Interviewer: The target is the atypical PilZ domain protein from Pseudomonadota, a cyclic di-GMP receptor: MVSTLSWQLNMQIKQLQVAYAPEHDRILMRINSAENQEVRVWLTRRMVRMLIPSLDEMMQKLLASDRPLNDEGRKALLEMSREVSLYSADFKSPFQDKNTTTPLGADPLLITQIELRPSGEAHNTDLVLKLVAGTGKGFEMRMAEQLQHGFADLLIKTCGQADWGLHFKSTSSIIERPETRHLN

The starting design is a 72-residue minibinder: MVYNLGMKKKPLTSEDVIKLVEKLKEKYGGNLSDPENYEKLREDIAAFFAEYPIDNSEVFDDFVIGILEILQ

How does it sit?

Designer: Every structure and binding outcome here is a model's prediction, with nothing measured in an assay. The binder's N-terminal strand pairs with the target's strand from Lys14 to Val18. Its first and third helices cover a target helix bearing Leu77, Met80 and Val84, while binder Ser14 hydrogen-bonds to target Glu145.

Interviewer: What does the swap M7L do?

Designer: It ranks about the same, so the start remains the working design. Binder Met7 only grazes target Ser88 and Gln146, and leucine finds no lasting partner. A salt bridge from binder Glu15 to target Arg67 also disappears, at no evident cost.

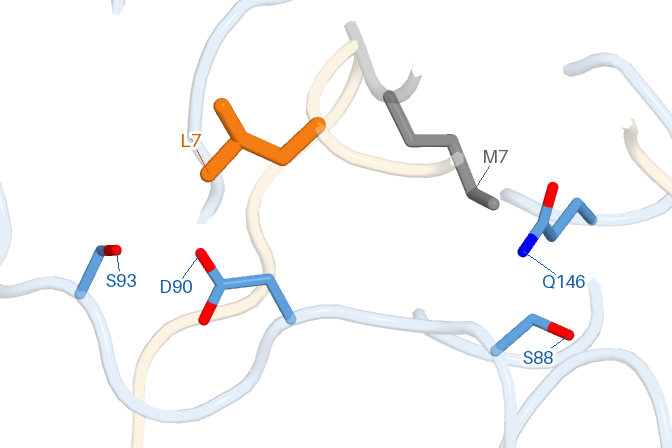
M7L near target Ser88, Asp90, Ser93 and Gln146, with the old side chain gray, the new one orange and target residues blue. In every panel, a dashed line is a polar contact in that particular model; some don't hold up in repeat predictions, and the text doesn't count them.

Interviewer: And M1T+M7R+F49Y+F63I?

Designer: That candidate ranks worse and is dropped. Originally, binder Met1 rests on target Leu154, Lys157 and Thr158, and binder Phe63 on target Met80 and Val84. The candidate cannot be placed reliably, so there are no new contacts to explain the decline.

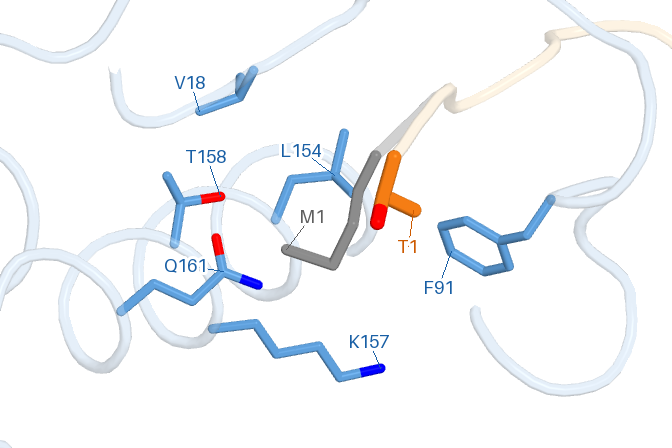
M1T with target Val18, Leu154, Lys157 and Thr158.

Interviewer: How about Y3H+L5V+S14F+V17R?

Designer: It is computed to be unfavorable, again with an uncertain pose. The swaps shrink binder Tyr3 and Leu5, which both touch target Leu147, remove the hydroxyl facing target Glu145, and put a charge beside target Leu77. Any of these could hurt.

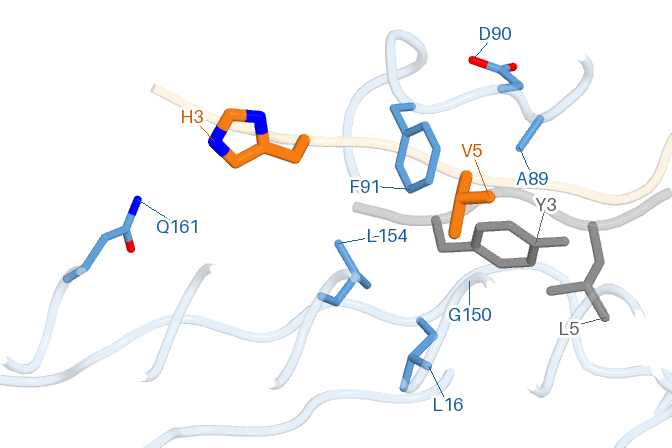
Y3H+L5V laid onto the earlier design's pose, with target Leu16, Phe91, Gly150 and Leu154.

Interviewer: What about Y3W alone?

Designer: The ranking barely moves, and tyrosine stays. Tryptophan keeps the backbone bond to target Leu16 and lies against Leu16, Phe91 and Leu147, but binder Leu5 loses its packing on target Ile13 and Leu147. The larger ring seems merely to trade contacts.

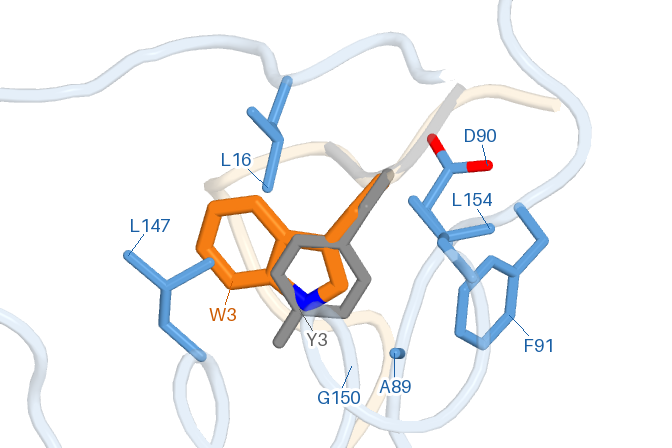
Y3W among target Leu16, Phe91, Leu147 and Leu154.

Interviewer: How does S14L+P53L+I54V+G66A fare?

Designer: It ranks worse and is set aside. Leucine cannot reproduce binder Ser14's side-chain bond to target Glu145, and valine offers less surface than binder Ile54 does to target Val84 and Tyr87. Without a dependable pose, these are only possible causes.

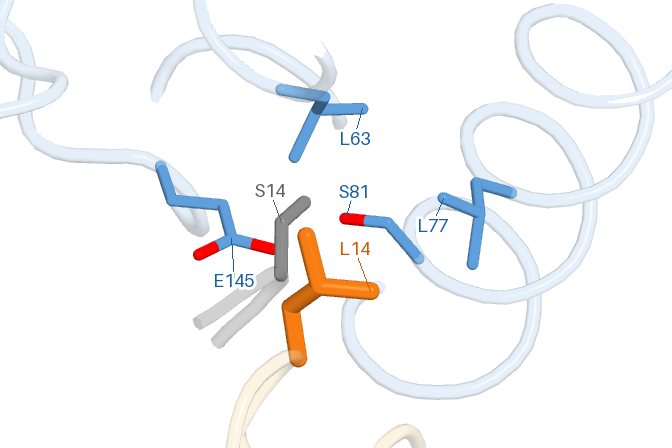
S14L with target Leu63, Leu77, Ser81 and Glu145.

Interviewer: And I54S?

Designer: It is computed to be neutral and is not kept. Binder Ile54 leans on target Val84 and Tyr87, whereas serine touches Tyr87 and hydrogen-bonds to its backbone. The pose shifts, bringing binder Val17 from target Leu77 to Val84, which may compensate.

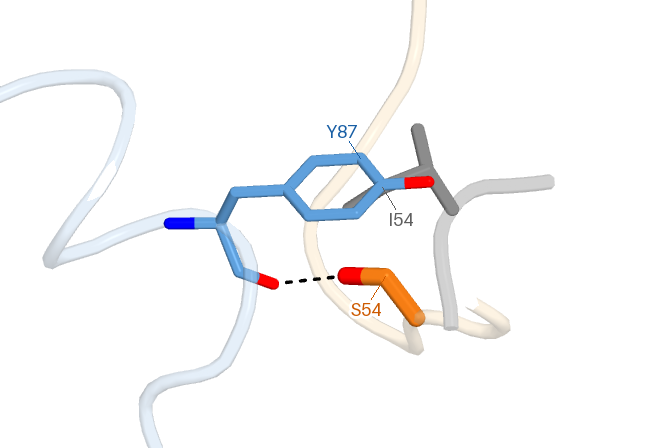
I54S beside target Tyr87, with the old binder laid onto the new pose.

Interviewer: What happens with I18L?

Designer: This ranks better and becomes the working design. Binder residue 18, on the first helix, still meets target Arg67 and Leu77 and now also reaches Leu69. Leucine branches farther from the backbone than isoleucine, which probably fits this patch better, and it generally suits helices.

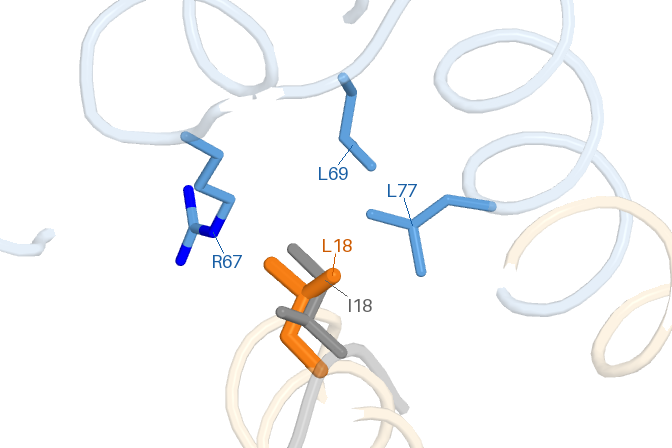
I18L against target Arg67, Leu69 and Leu77.

Interviewer: What of Y3F+L5F+E15K+P53A?

Designer: It ranks level, so the working design stands. Binder Phe3 keeps tyrosine's packing but lacks its bond to the backbone of target Gln146. Binder Phe5 holds target Leu147 but loses Ile13, Lys15 gives up the salt bridge to target Arg67, and Ala53 remains peripheral. Neither lost polar contact appears essential.

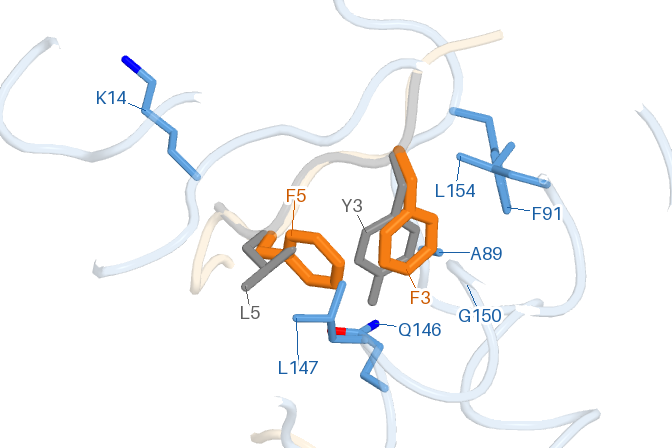
Y3F+L5F with target Lys14, Phe91, Gln146, Leu147 and Leu154.

Interviewer: And M1G+E69I?

Designer: That pair ranks far better and is carried forward. Binder Gly1 keeps the backbone bond to target Val18 while shedding methionine's contacts with Leu154, Lys157 and Thr158. On the binder's third helix, Ile69 touches target Glu72 as well as Ala76. Replacing an acid near Glu72 with a hydrophobic side chain plausibly helps, but neither swap appears alone.

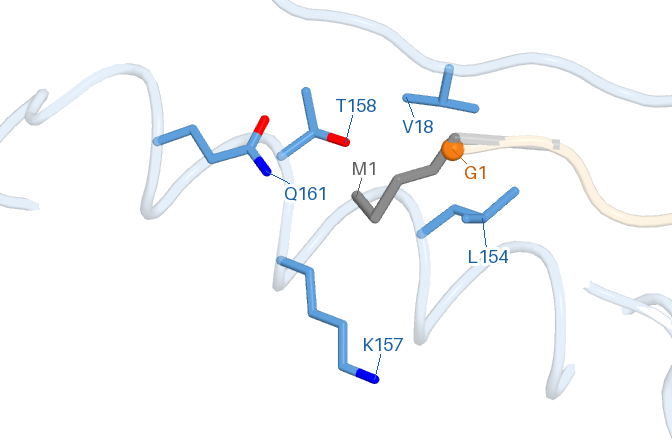
M1G near target Val18, Leu154, Lys157 and Thr158.

Interviewer: How does E15V+V59I+D62R+G66R do?

Designer: It is computed to be favorable, and all four join the working design. Binder Asp62 sits near the like-charged target Glu83, whereas Arg62 forms a salt bridge with it. Binder Arg66 bridges to Glu83 too, and stretches over target Ala76, Glu79 and Met80, which glycine could hardly reach. Binder Ile59 keeps valine's partners, and Val15 gives up the link to target Arg67. Better charge matching is the likeliest explanation, though it is not isolated.

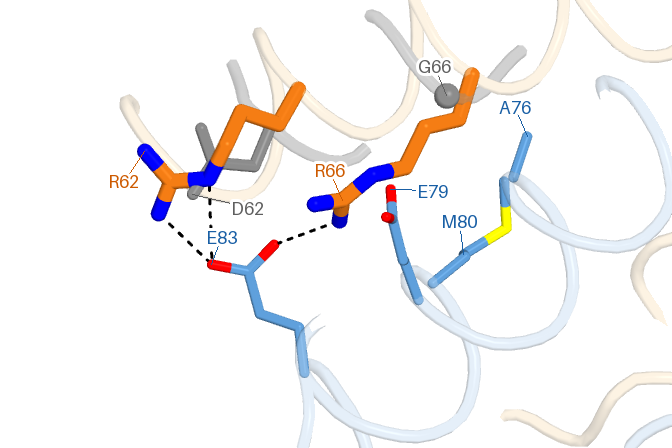
G66R+D62R with target Ala76, Glu79, Met80 and Glu83.

Interviewer: What about S14A+I54Q+F63L+I67W?

Designer: This candidate ranks far worse and is discarded. Binder Ala14 retains only the backbone bond to target Glu145, and Gln54 leaves target Val84 and just brushes Tyr87. Binder Leu63 stays on target Met80, while Trp67 spreads across target Gly73, Ala76, Leu77 and Met80. The added bulk may crowd the helices, or the missing hydroxyl may be costly.

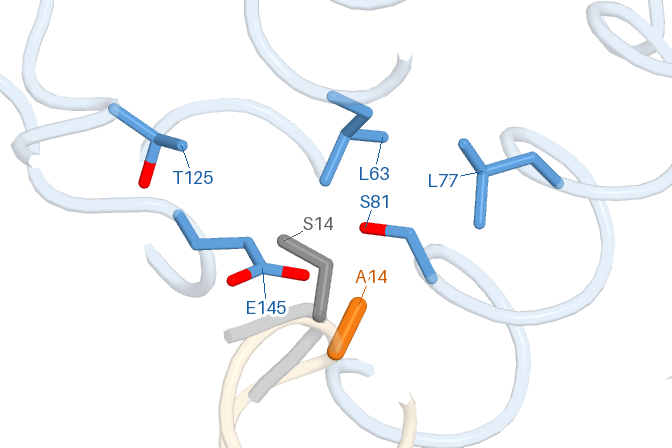
S14A with target Leu63, Leu77, Ser81 and Glu145.

Interviewer: And N4H+L18Y+I59R+R66N?

Designer: The set is computed to be unfavorable and is left behind. Binder His4 loses some of asparagine's bonds to the target backbone at Asp90 and Ser93, and Tyr18 finds no new partner. Binder Arg59 largely lets go of target Glu83 and Tyr87, while Asn66 exchanges the Glu83 salt bridge for a hydrogen bond to Glu79. These losses may add up.

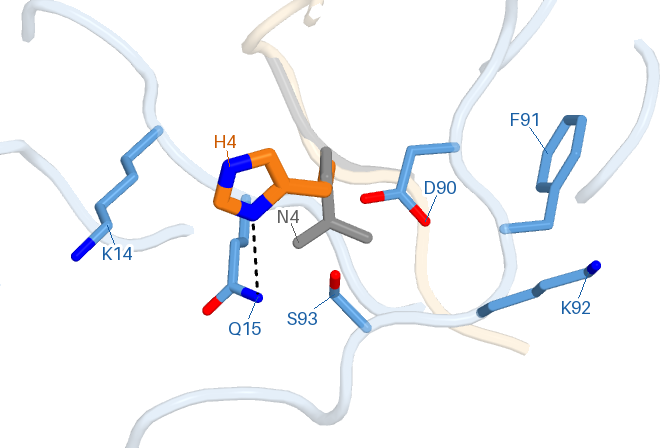
N4H with target Lys14, Gln15, Asp90 and Ser93.

Interviewer: What does G6R+M7L+K10P+P53G do?

Designer: It ranks better and takes over as the working design. The pose changes, with the binder's strand sliding by two residues. Binder Tyr3 now pairs with target Val18, Leu5 with Leu16, and Leu7 with Lys14. Previously the swapped positions had little contact. Now binder Arg6 lies along target Gln15, Asp90 and Ser93, Leu7 nestles against target Ile13, Gln146 and Leu147, and Pro10 meets target Ser85. Binder Gly53 stays clear. M7L alone changed little earlier, so any benefit from it probably depends on this new alignment.

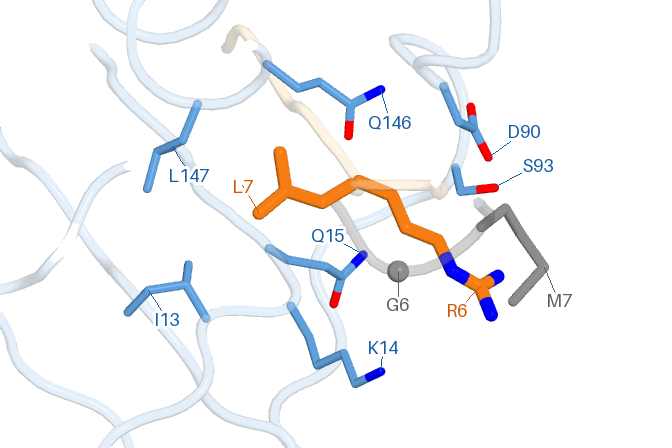
G6R+M7L with target Ile13, Lys14, Asp90 and Leu147, the old binder laid onto the new pose.

Interviewer: How about V17I+K19D?

Designer: It ranks far worse, so neither is adopted. Binder Ile17 touches target Leu77 and Met80, where valine touches Met80 and Val84. Binder Asp19 gains a salt bridge to target Arg67, where lysine had no partner. Meanwhile, binder Lys8 and Lys9 lose their backbone bonds to target Ser88, and Pro11 leaves target Tyr87. The loosened loop may outweigh the new bridge, but which swap causes it is unclear.

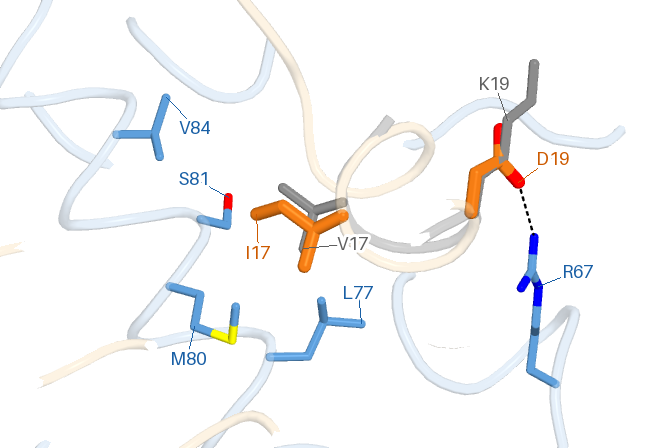
V17I+K19D with target Arg67, Leu77, Met80 and Val84.

Interviewer: And Y3F+L5H+K8S+S14I?

Designer: That one is computed to be unfavorable and is not retained. The strand slips back, with binder Phe3 pairing with target Leu16 and His5 with target Lys14. Binder Tyr3's hydrogen bond to target Gln161 is gone, and Ser8 loses lysine's hold on target Ser88 and Gln146. Binder Ile14 packs widely but has no side-chain bond to target Glu145. Y3F was tolerated in the earlier alignment, so the hydroxyl may matter only in the newer one.

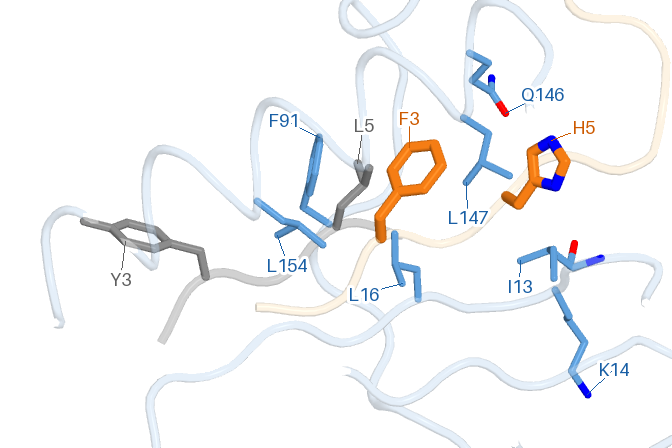
Y3F+L5H with target Lys14, Leu16, Phe91 and Leu147, the old binder laid onto the new pose.

Interviewer: Which design comes out best overall?

Designer: The one combining M1G+G6R+M7L+K10P+E15V+I18L+P53G+V59I+D62R+G66R+E69I. It ranks far better than the start, with a confidently predicted interface.

Its sequence is: GVYNLRLKKPPLTSVDVLKLVEKLKEKYGGNLSDPENYEKLREDIAAFFAEYGIDNSEIFDRFVIRILIILQ

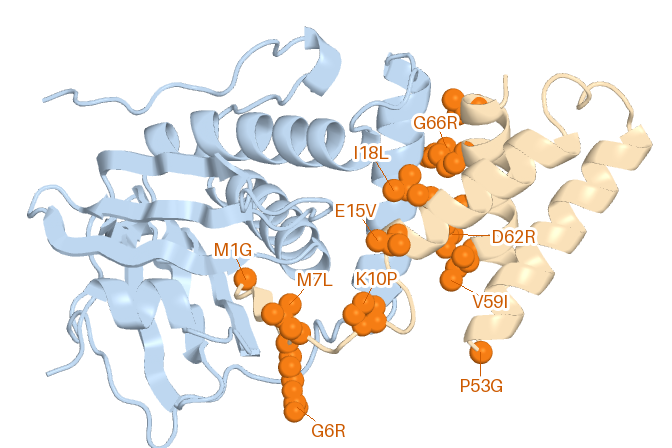
The final complex, with the target pale blue, the binder pale orange and side chains that differ from the start as orange spheres.

Interviewer: So what does this target want from a binder?

Designer: The predictions favor a strand paired with target Lys14, Leu16 and Val18. On the binder, that means tyrosine at 3 toward target Leu154 and Gln161, leucines at 5 and 7 toward target Phe91 and Leu147, and arginine at 6 beside target Asp90. The following loop holds target Ser88 through its backbone.

Over target Leu77, Met80 and Val84, they favor hydrophobic binder side chains: Val17, Leu18, Phe63, Ile67 and Ile70. Binder Ile69 suits target Glu72 and Ala76, Ile59 covers target Tyr87, and arginines at 62 and 66 complement the acidic stretch at target Glu79 and Glu83. Serine at binder position 14 looks worth keeping for target Glu145, since every candidate replacing it ranks worse, though always alongside other swaps.

They lean against acids facing target Glu72 or Glu83, extra bulk at binder positions 17 and 67, and changes that undo the strand alignment or loosen the loop. Most of these lessons come from combined swaps, and only I18L is predicted to help on its own.